Designing a minibinder against a ketosynthase family protein

The target is the ketosynthase family 3 (KS3) domain-containing protein from Desulfomarina profundi.

Target sequence: MMIRAMELAMGEGGLVAGDIDYVNAHATGTEQGDIAEAAAISTAVDRAIPVSSLKGHLGHTLGAAGALELIVLLEMLERQEIIPTRNLGSIDPRCAVVDLVGEKRVANLETVLKNNFALGGVNTSLAIRRRTL

Starting binder sequence: QDYYEIYFKSNFSFPKNMSKKKQKKIKKILKKIKEVVNELKKKEKGQKKEIKELAKLFVELDELLDA

Structure prediction before any mutation:
Amino acid sequence: MMIRAMELAMGEGGLVAGDIDYVNAHATGTEQGDIAEAAAISTAVDRAIPVSSLKGHLGHTLGAAGALELIVLLEMLERQEIIPTRNLGSIDPRCAVVDLVGEKRVANLETVLKNNFALGGVNTSLAIRRRTL
Amino acid sequence: QDYYEIYFKSNFSFPKNMSKKKQKKIKKILKKIKEVVNELKKKEKGQKKEIKELAKLFVELDELLDA
Repeated sequence: MMIRAMELAMGEGGLVAGDIDYVNAHATGTEQGDIAEAAAISTAVDRAIPVSSLKGHLGHTLGAAGALELIVLLEMLERQEIIPTRNLGSIDPRCAVVDLVGEKRVANLETVLKNNFALGGVNTSLAIRRRTL
Repeated sequence: QDYYEIYFKSNFSFPKNMSKKKQKKIKKILKKIKEVVNELKKKEKGQKKEIKELAKLFVELDELLDA
């Protein structure tokens, strides 16, 4: 279901895997959840795409995490920088199928995904493309 | 100025112990998110109100799923 949410969001925008520059992952720090998400991202985008999670910066216990992730993601698009996963020193090798960003990174960001894969069985994916008039 | 094209998809498989009332609330919020995203698609400027509304809906969704 995670792959399906990402593919359908991309498809609605006429986007293919090669268009995606970065994924803001759900990644709450659980071993099984993070491995499953990394595999799903790798399948949906078909390469080692840059991935980070903001939950280490924001505290996932805040009821506003999804909203803050959205606002910060738009800021990443404005600044052309990827905000890294905080304290990424504990990378499970099974997550290495994606490019886990552990330090701030300048990047060419046009089209990105934002994932939220809640334990209540609710999966969401936003595809966001920055356009210039 | 810059503007954003946003596309949103969701799916769900609710656990058996989740009340139908809670399921309906979640579905309603997801539908509202889709509606706001659809309004954003019509705009090449002046998206701040819709982005703010989208953020508010994510707060509502997170509170419902985390409560």

Every structure and binding outcome here is predicted by computer, not measured.

The first variant carries S13→H, at the end of the binder's strand, where the serine backbone hydrogen-bonds to target G121. The mutation is predicted to be neutral, so the starting design remains the incumbent, the best design so far. Histidine keeps the same bond, probably because backbone pairing asks little of this side chain.

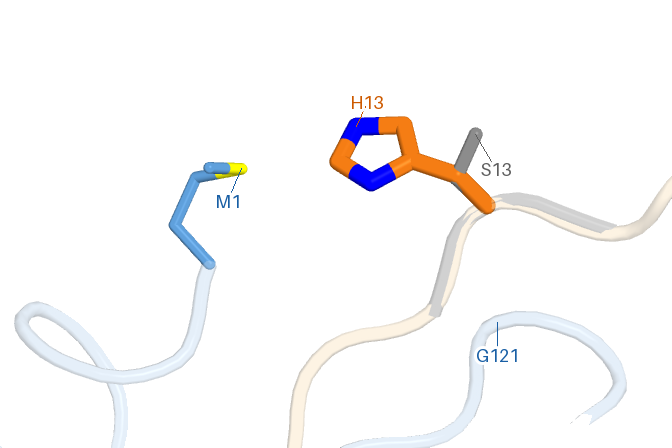
S13→H near target M1 and G121, with the old side chain in gray, the new one in orange and target residues in blue. In every panel, a dashed line is a polar contact in that particular model; the text follows the consensus of the predictions, so the two can differ.

F14→D replaces a loop phenylalanine that rests on target V122. This too is predicted to be neutral. The aspartate only grazes target G120 and G121, and binder P15 and L30 lose their packing, but binder I26 settles against V122 and may compensate.

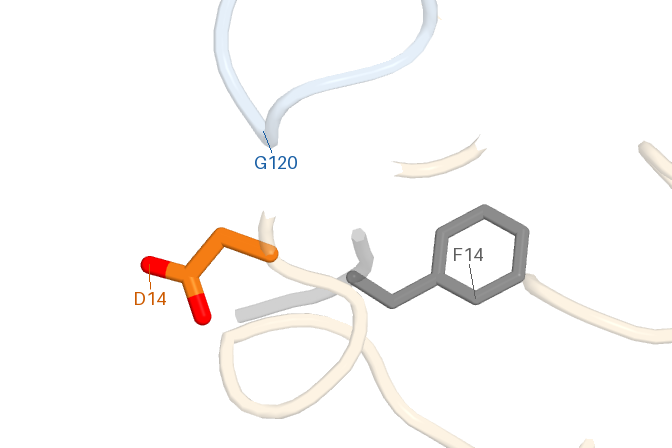
F14→D near target G120, with the old binder overlaid on the new pose.

In the binder's second helix, F58→Y adds a hydroxyl to a ring touching target G66, A67, L70 and L126. The prediction is again neutral. Tyrosine retains G66 and L126, which apparently suffices.

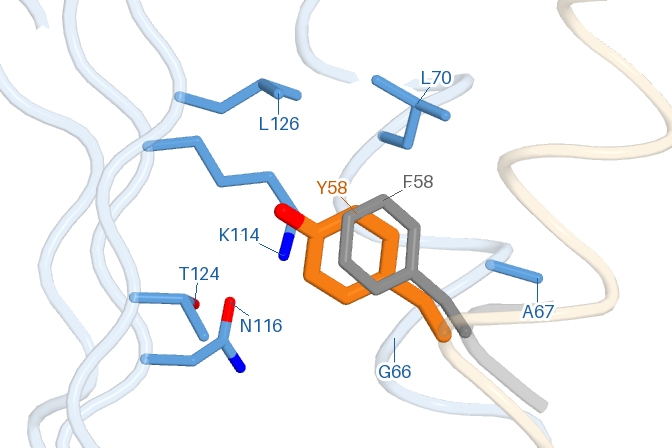
F58→Y among target G66, A67, L70 and L126.

K9→A shortens a strand lysine that lies against target L8, A9 and E12 and forms a salt bridge with the glutamate. The mutation is predicted to be beneficial, and this variant becomes the incumbent. The alanine gives up E12 but keeps the other packing and the backbone bond to target S125. A methyl group may fit beside the target helix at less cost than a long, flexible side chain.

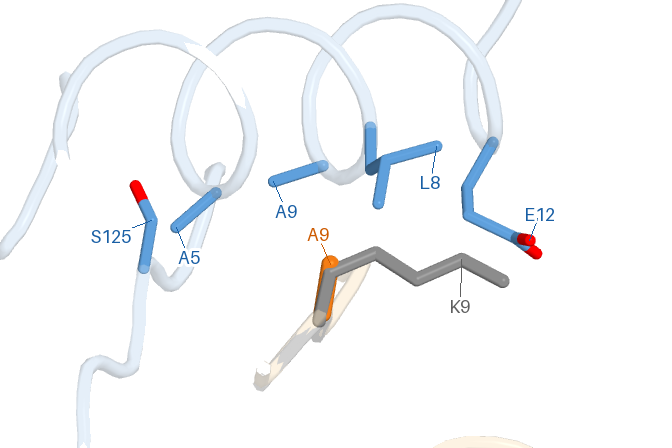
K9→A beside target L8, A9, E12 and S125.

With K9→A carried forward, F58→L removes the ring that now meets target G66, L70 and L126. The predicted effect is neutral. Leucine loses L126 but touches G66, A67 and L70, suggesting that this patch accepts an aliphatic side chain as well as an aromatic one.

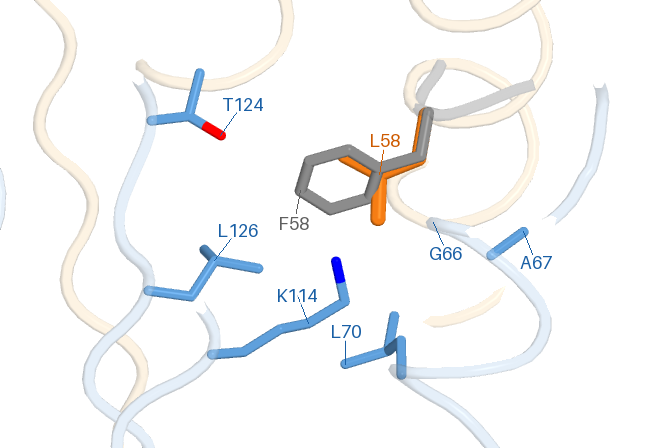
F58→L among target G66, A67, L70 and L126.

One helical turn away, L54→W enlarges a leucine in contact with target L70. It is predicted to be strongly deleterious. Tryptophan also reaches target L126, but binder D2, S10 and F58 lose their packing against target R130, T124 and G66, respectively. The bulky indole may act as a wedge that shifts the rest of the interface.

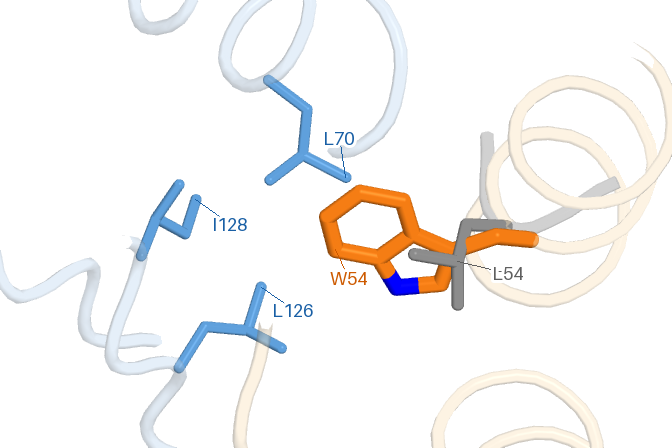
L54→W beside target L70, L126 and I128.

The next variant combines I26→T, at a first-helix residue that skims target V122, with F58→Y, at the ring over target G66, L70 and L126. Together they are predicted to be neutral. Threonine sits against V122, tyrosine trades L70 for target N116, and binder E63 meets target G63. These small shifts seem to balance out.

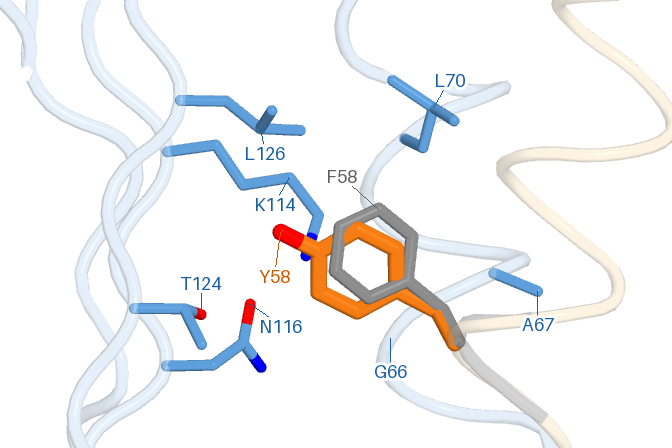
F58→Y among target G66, L70, N116 and L126.

Y7→L and A55→R come together. The strand tyrosine covers target E12, G13 and A127, while the helical alanine touches target A67. The pair is predicted to be deleterious. Leucine keeps the tyrosine's partners and adds target L15, and arginine lies against target I71 instead of A67. Either losing the ring or placing a large charged group on a nonpolar surface could be responsible.

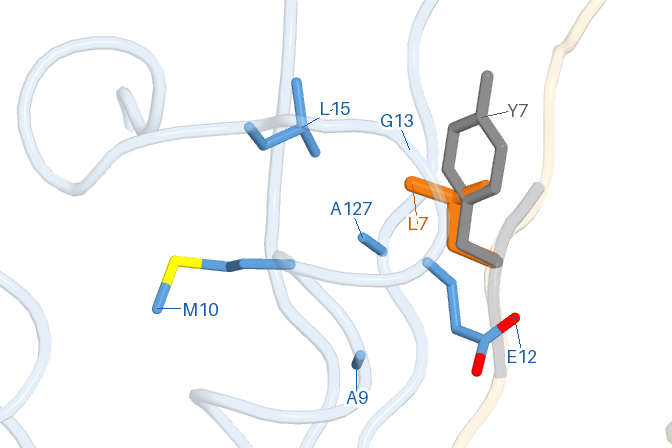
Y7→L near target E12, G13, L15 and A127.

At the start of the strand, D2→W replaces an aspartate that forms a salt bridge with target R130, hydrogen-bonds to T132 and sits near the like charge of E78. The change is predicted to be neutral. Tryptophan spreads over target R130, R131 and T132, and binder Y4 gains a hydrogen bond to E78. New contacts and reduced repulsion may offset the lost polar bonds.

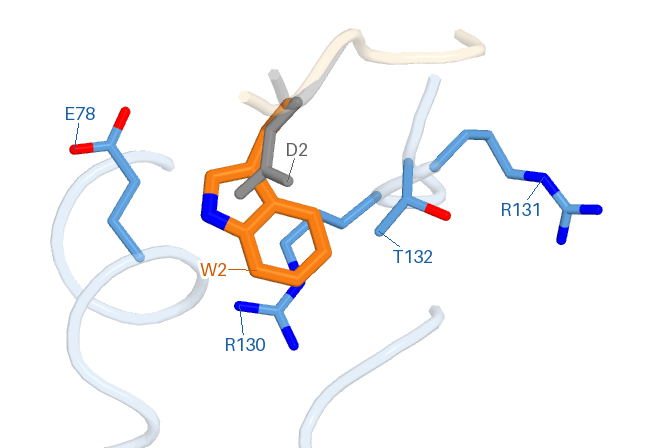
D2→W beside target E78, R130, R131 and T132.

E5→F alters a strand glutamate that lies along target R129 and forms a salt bridge with R131, while L65→Y alters a helical leucine on target A118 and V122. This variant is predicted to be deleterious. Both rings keep the old packing partners, but the bridge to R131 disappears, as do the links from binder D2 to target R130 and T132. Lost charge pairing is a plausible cause, though the tyrosine may contribute.

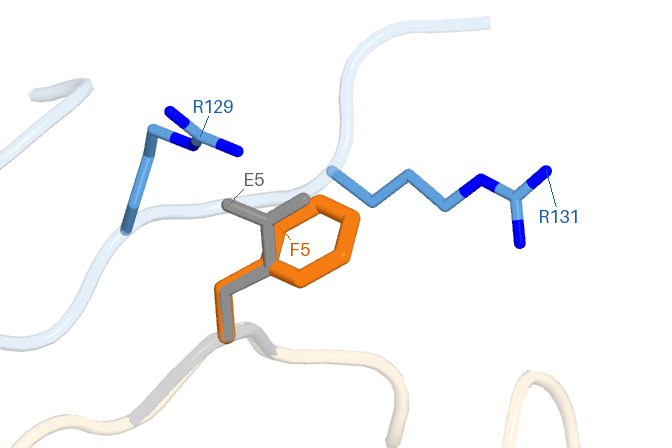
E5→F beside target R129 and R131.

P15→F changes a loop proline resting on target G120, and E63→S a helical glutamate that just brushes target G63. Their combined effect is predicted to be neutral. Phenylalanine stays on G120 and adds a backbone hydrogen bond to it, while serine remains marginal. Both positions may be too peripheral to matter much.

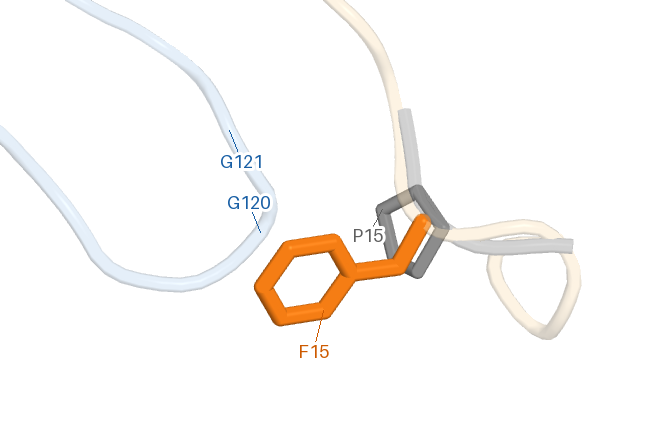
P15→F near target G120 and G121.

F8→L trims a strand residue lying over target T124 and L126, and L65→M changes the leucine on target A118 and V122. The predicted result is deleterious. The new leucine no longer reaches T124, methionine adds target G120, and binder K34 loses its salt bridge to target E12. Poorer coverage of the target strand may be the cost, but neither mutation is tested alone.

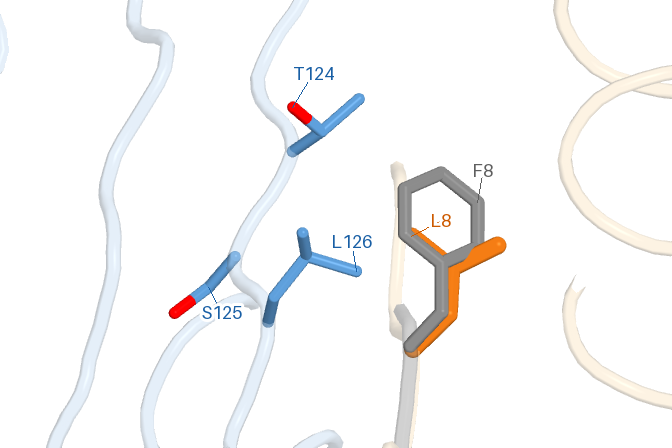
F8→L over target T124, S125 and L126.

S10→I puts a branched side chain in place of a small strand serine against target T124. It is predicted to be strongly deleterious. Isoleucine still touches T124, but binder N11 loses a hydrogen bond to target N123 and now meets target R4 and A5. Binder L30 also loses target V122, and binder K34 its bridge to E12. The site probably lacks room for the extra bulk.

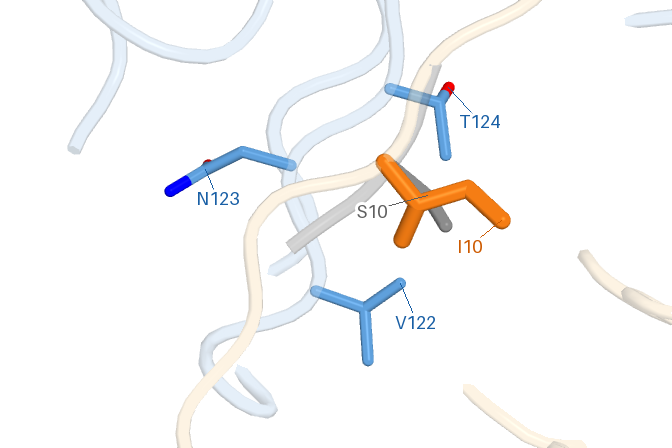
S10→I beside target V122, N123 and T124.

Y4→D and I6→R introduce charges into the strand. The tyrosine nestles among target L74, L77, I128 and R130, and the isoleucine also touches I128. This combination is predicted to be strongly deleterious. The binder cannot be placed reliably, so its new contacts are unknown. Burying charge in a hydrophobic patch is a likely problem, although the two effects cannot be separated.

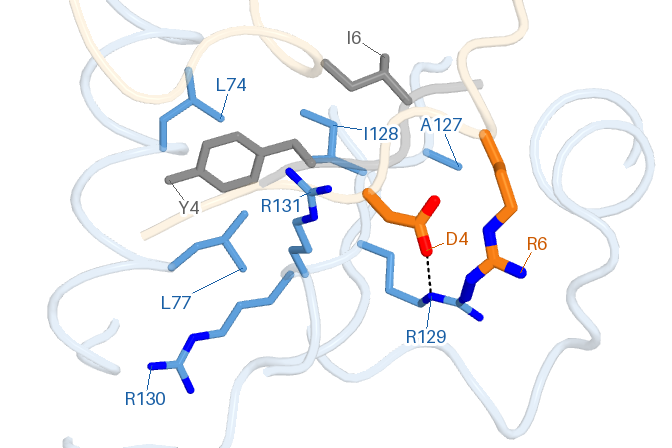
Y4→D and I6→R, shown with target L74, L77, I128 and R130.

I26→E places an acid at the first-helix position that lightly touches target V122. The mutation is predicted to be deleterious. Glutamate presses against V122, while binder F14 loses that valine and binder S10 loses target T124. Since threonine is tolerated here alongside F58→Y, charge or length seems a likelier cause than polarity alone.

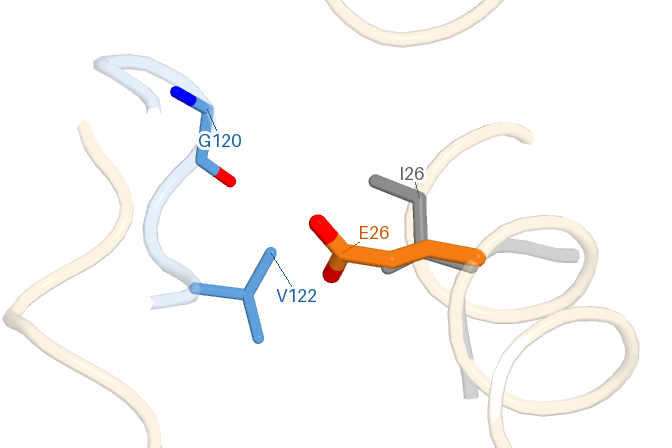
I26→E near target G120 and V122.

D2→Y replaces the aspartate bonded to target R130 and T132, and K48→D reverses a second-helix charge with no lasting target contact. The variant is predicted to be neutral. Tyrosine leans on R130 without the polar bonds, and the new aspartate finds no steady partner. Position 2 again appears able to do without its salt bridge.

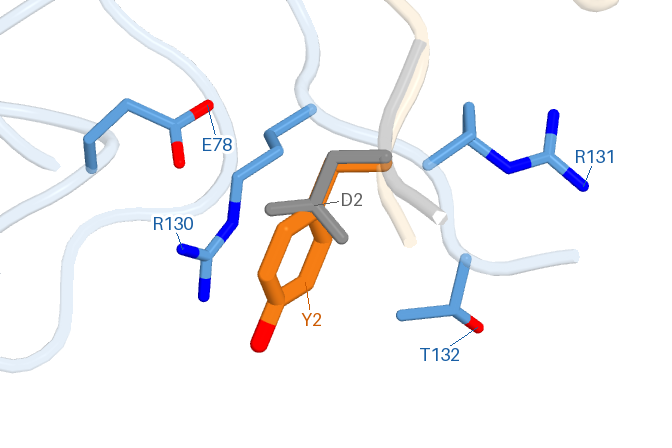
D2→Y beside target E78, R130, R131 and T132.

D2→H changes the same aspartate, near target E78, R130 and T132, while I6→F enlarges the strand isoleucine on target I128. The pair is predicted to be beneficial and gives a new incumbent. Histidine stays against R130 and hydrogen-bonds to E78, and phenylalanine spans target L126 and I128. Exchanging repulsion for a hydrogen bond may help, as may broader hydrophobic packing, but no variant isolates either.

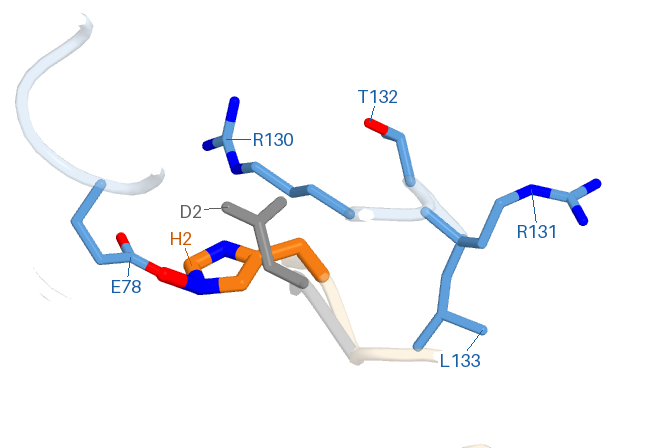
D2→H beside target E78, R130 and T132.

The best design overall carries D2→H, I6→F and K9→A. It is predicted to bind better than the starting design, with a confidently modelled interface.

Final binder sequence: QHYYEFYFASNFSFPKNMSKKKQKKIKKILKKIKEVVNELKKKEKGQKKEIKELAKLFVELDELLDA

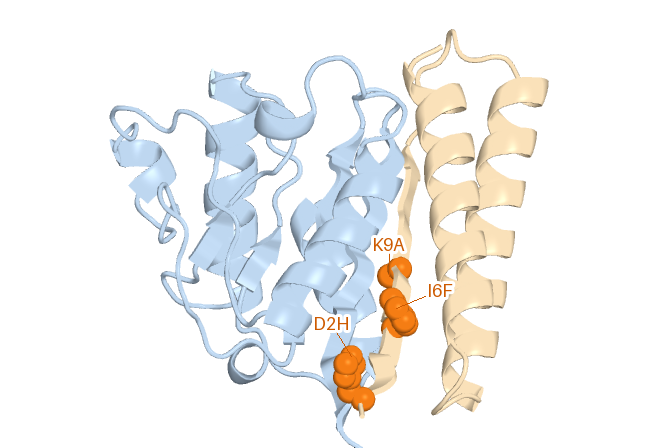
The final complex, with the target in pale blue, the binder in pale orange and the side chains that differ from the start as orange spheres.

The predictions favor a binder strand that pairs, backbone to backbone, along target G121 to R131. Aromatic residues at binder positions 4, 6 and 8 cover the largely hydrophobic surface of target L74, L77, T124, L126 and I128. Small residues suit binder positions 9 and 10, while binder E5 pairs with target R131 and binder H2 with target E78. From the second helix, binder L54, F58 and L65 supply nonpolar packing, with leucine or tyrosine also accepted at 58. Binder positions 2 and 13 to 15 tolerate the changes tried.

The predictions argue against added bulk at binder positions 10 and 54 and an acid at 26. On the less certain evidence of paired mutations, they also disfavor charges at 4, 6 and 55, losing the rings at 7 and 8, and replacing E5 or L65.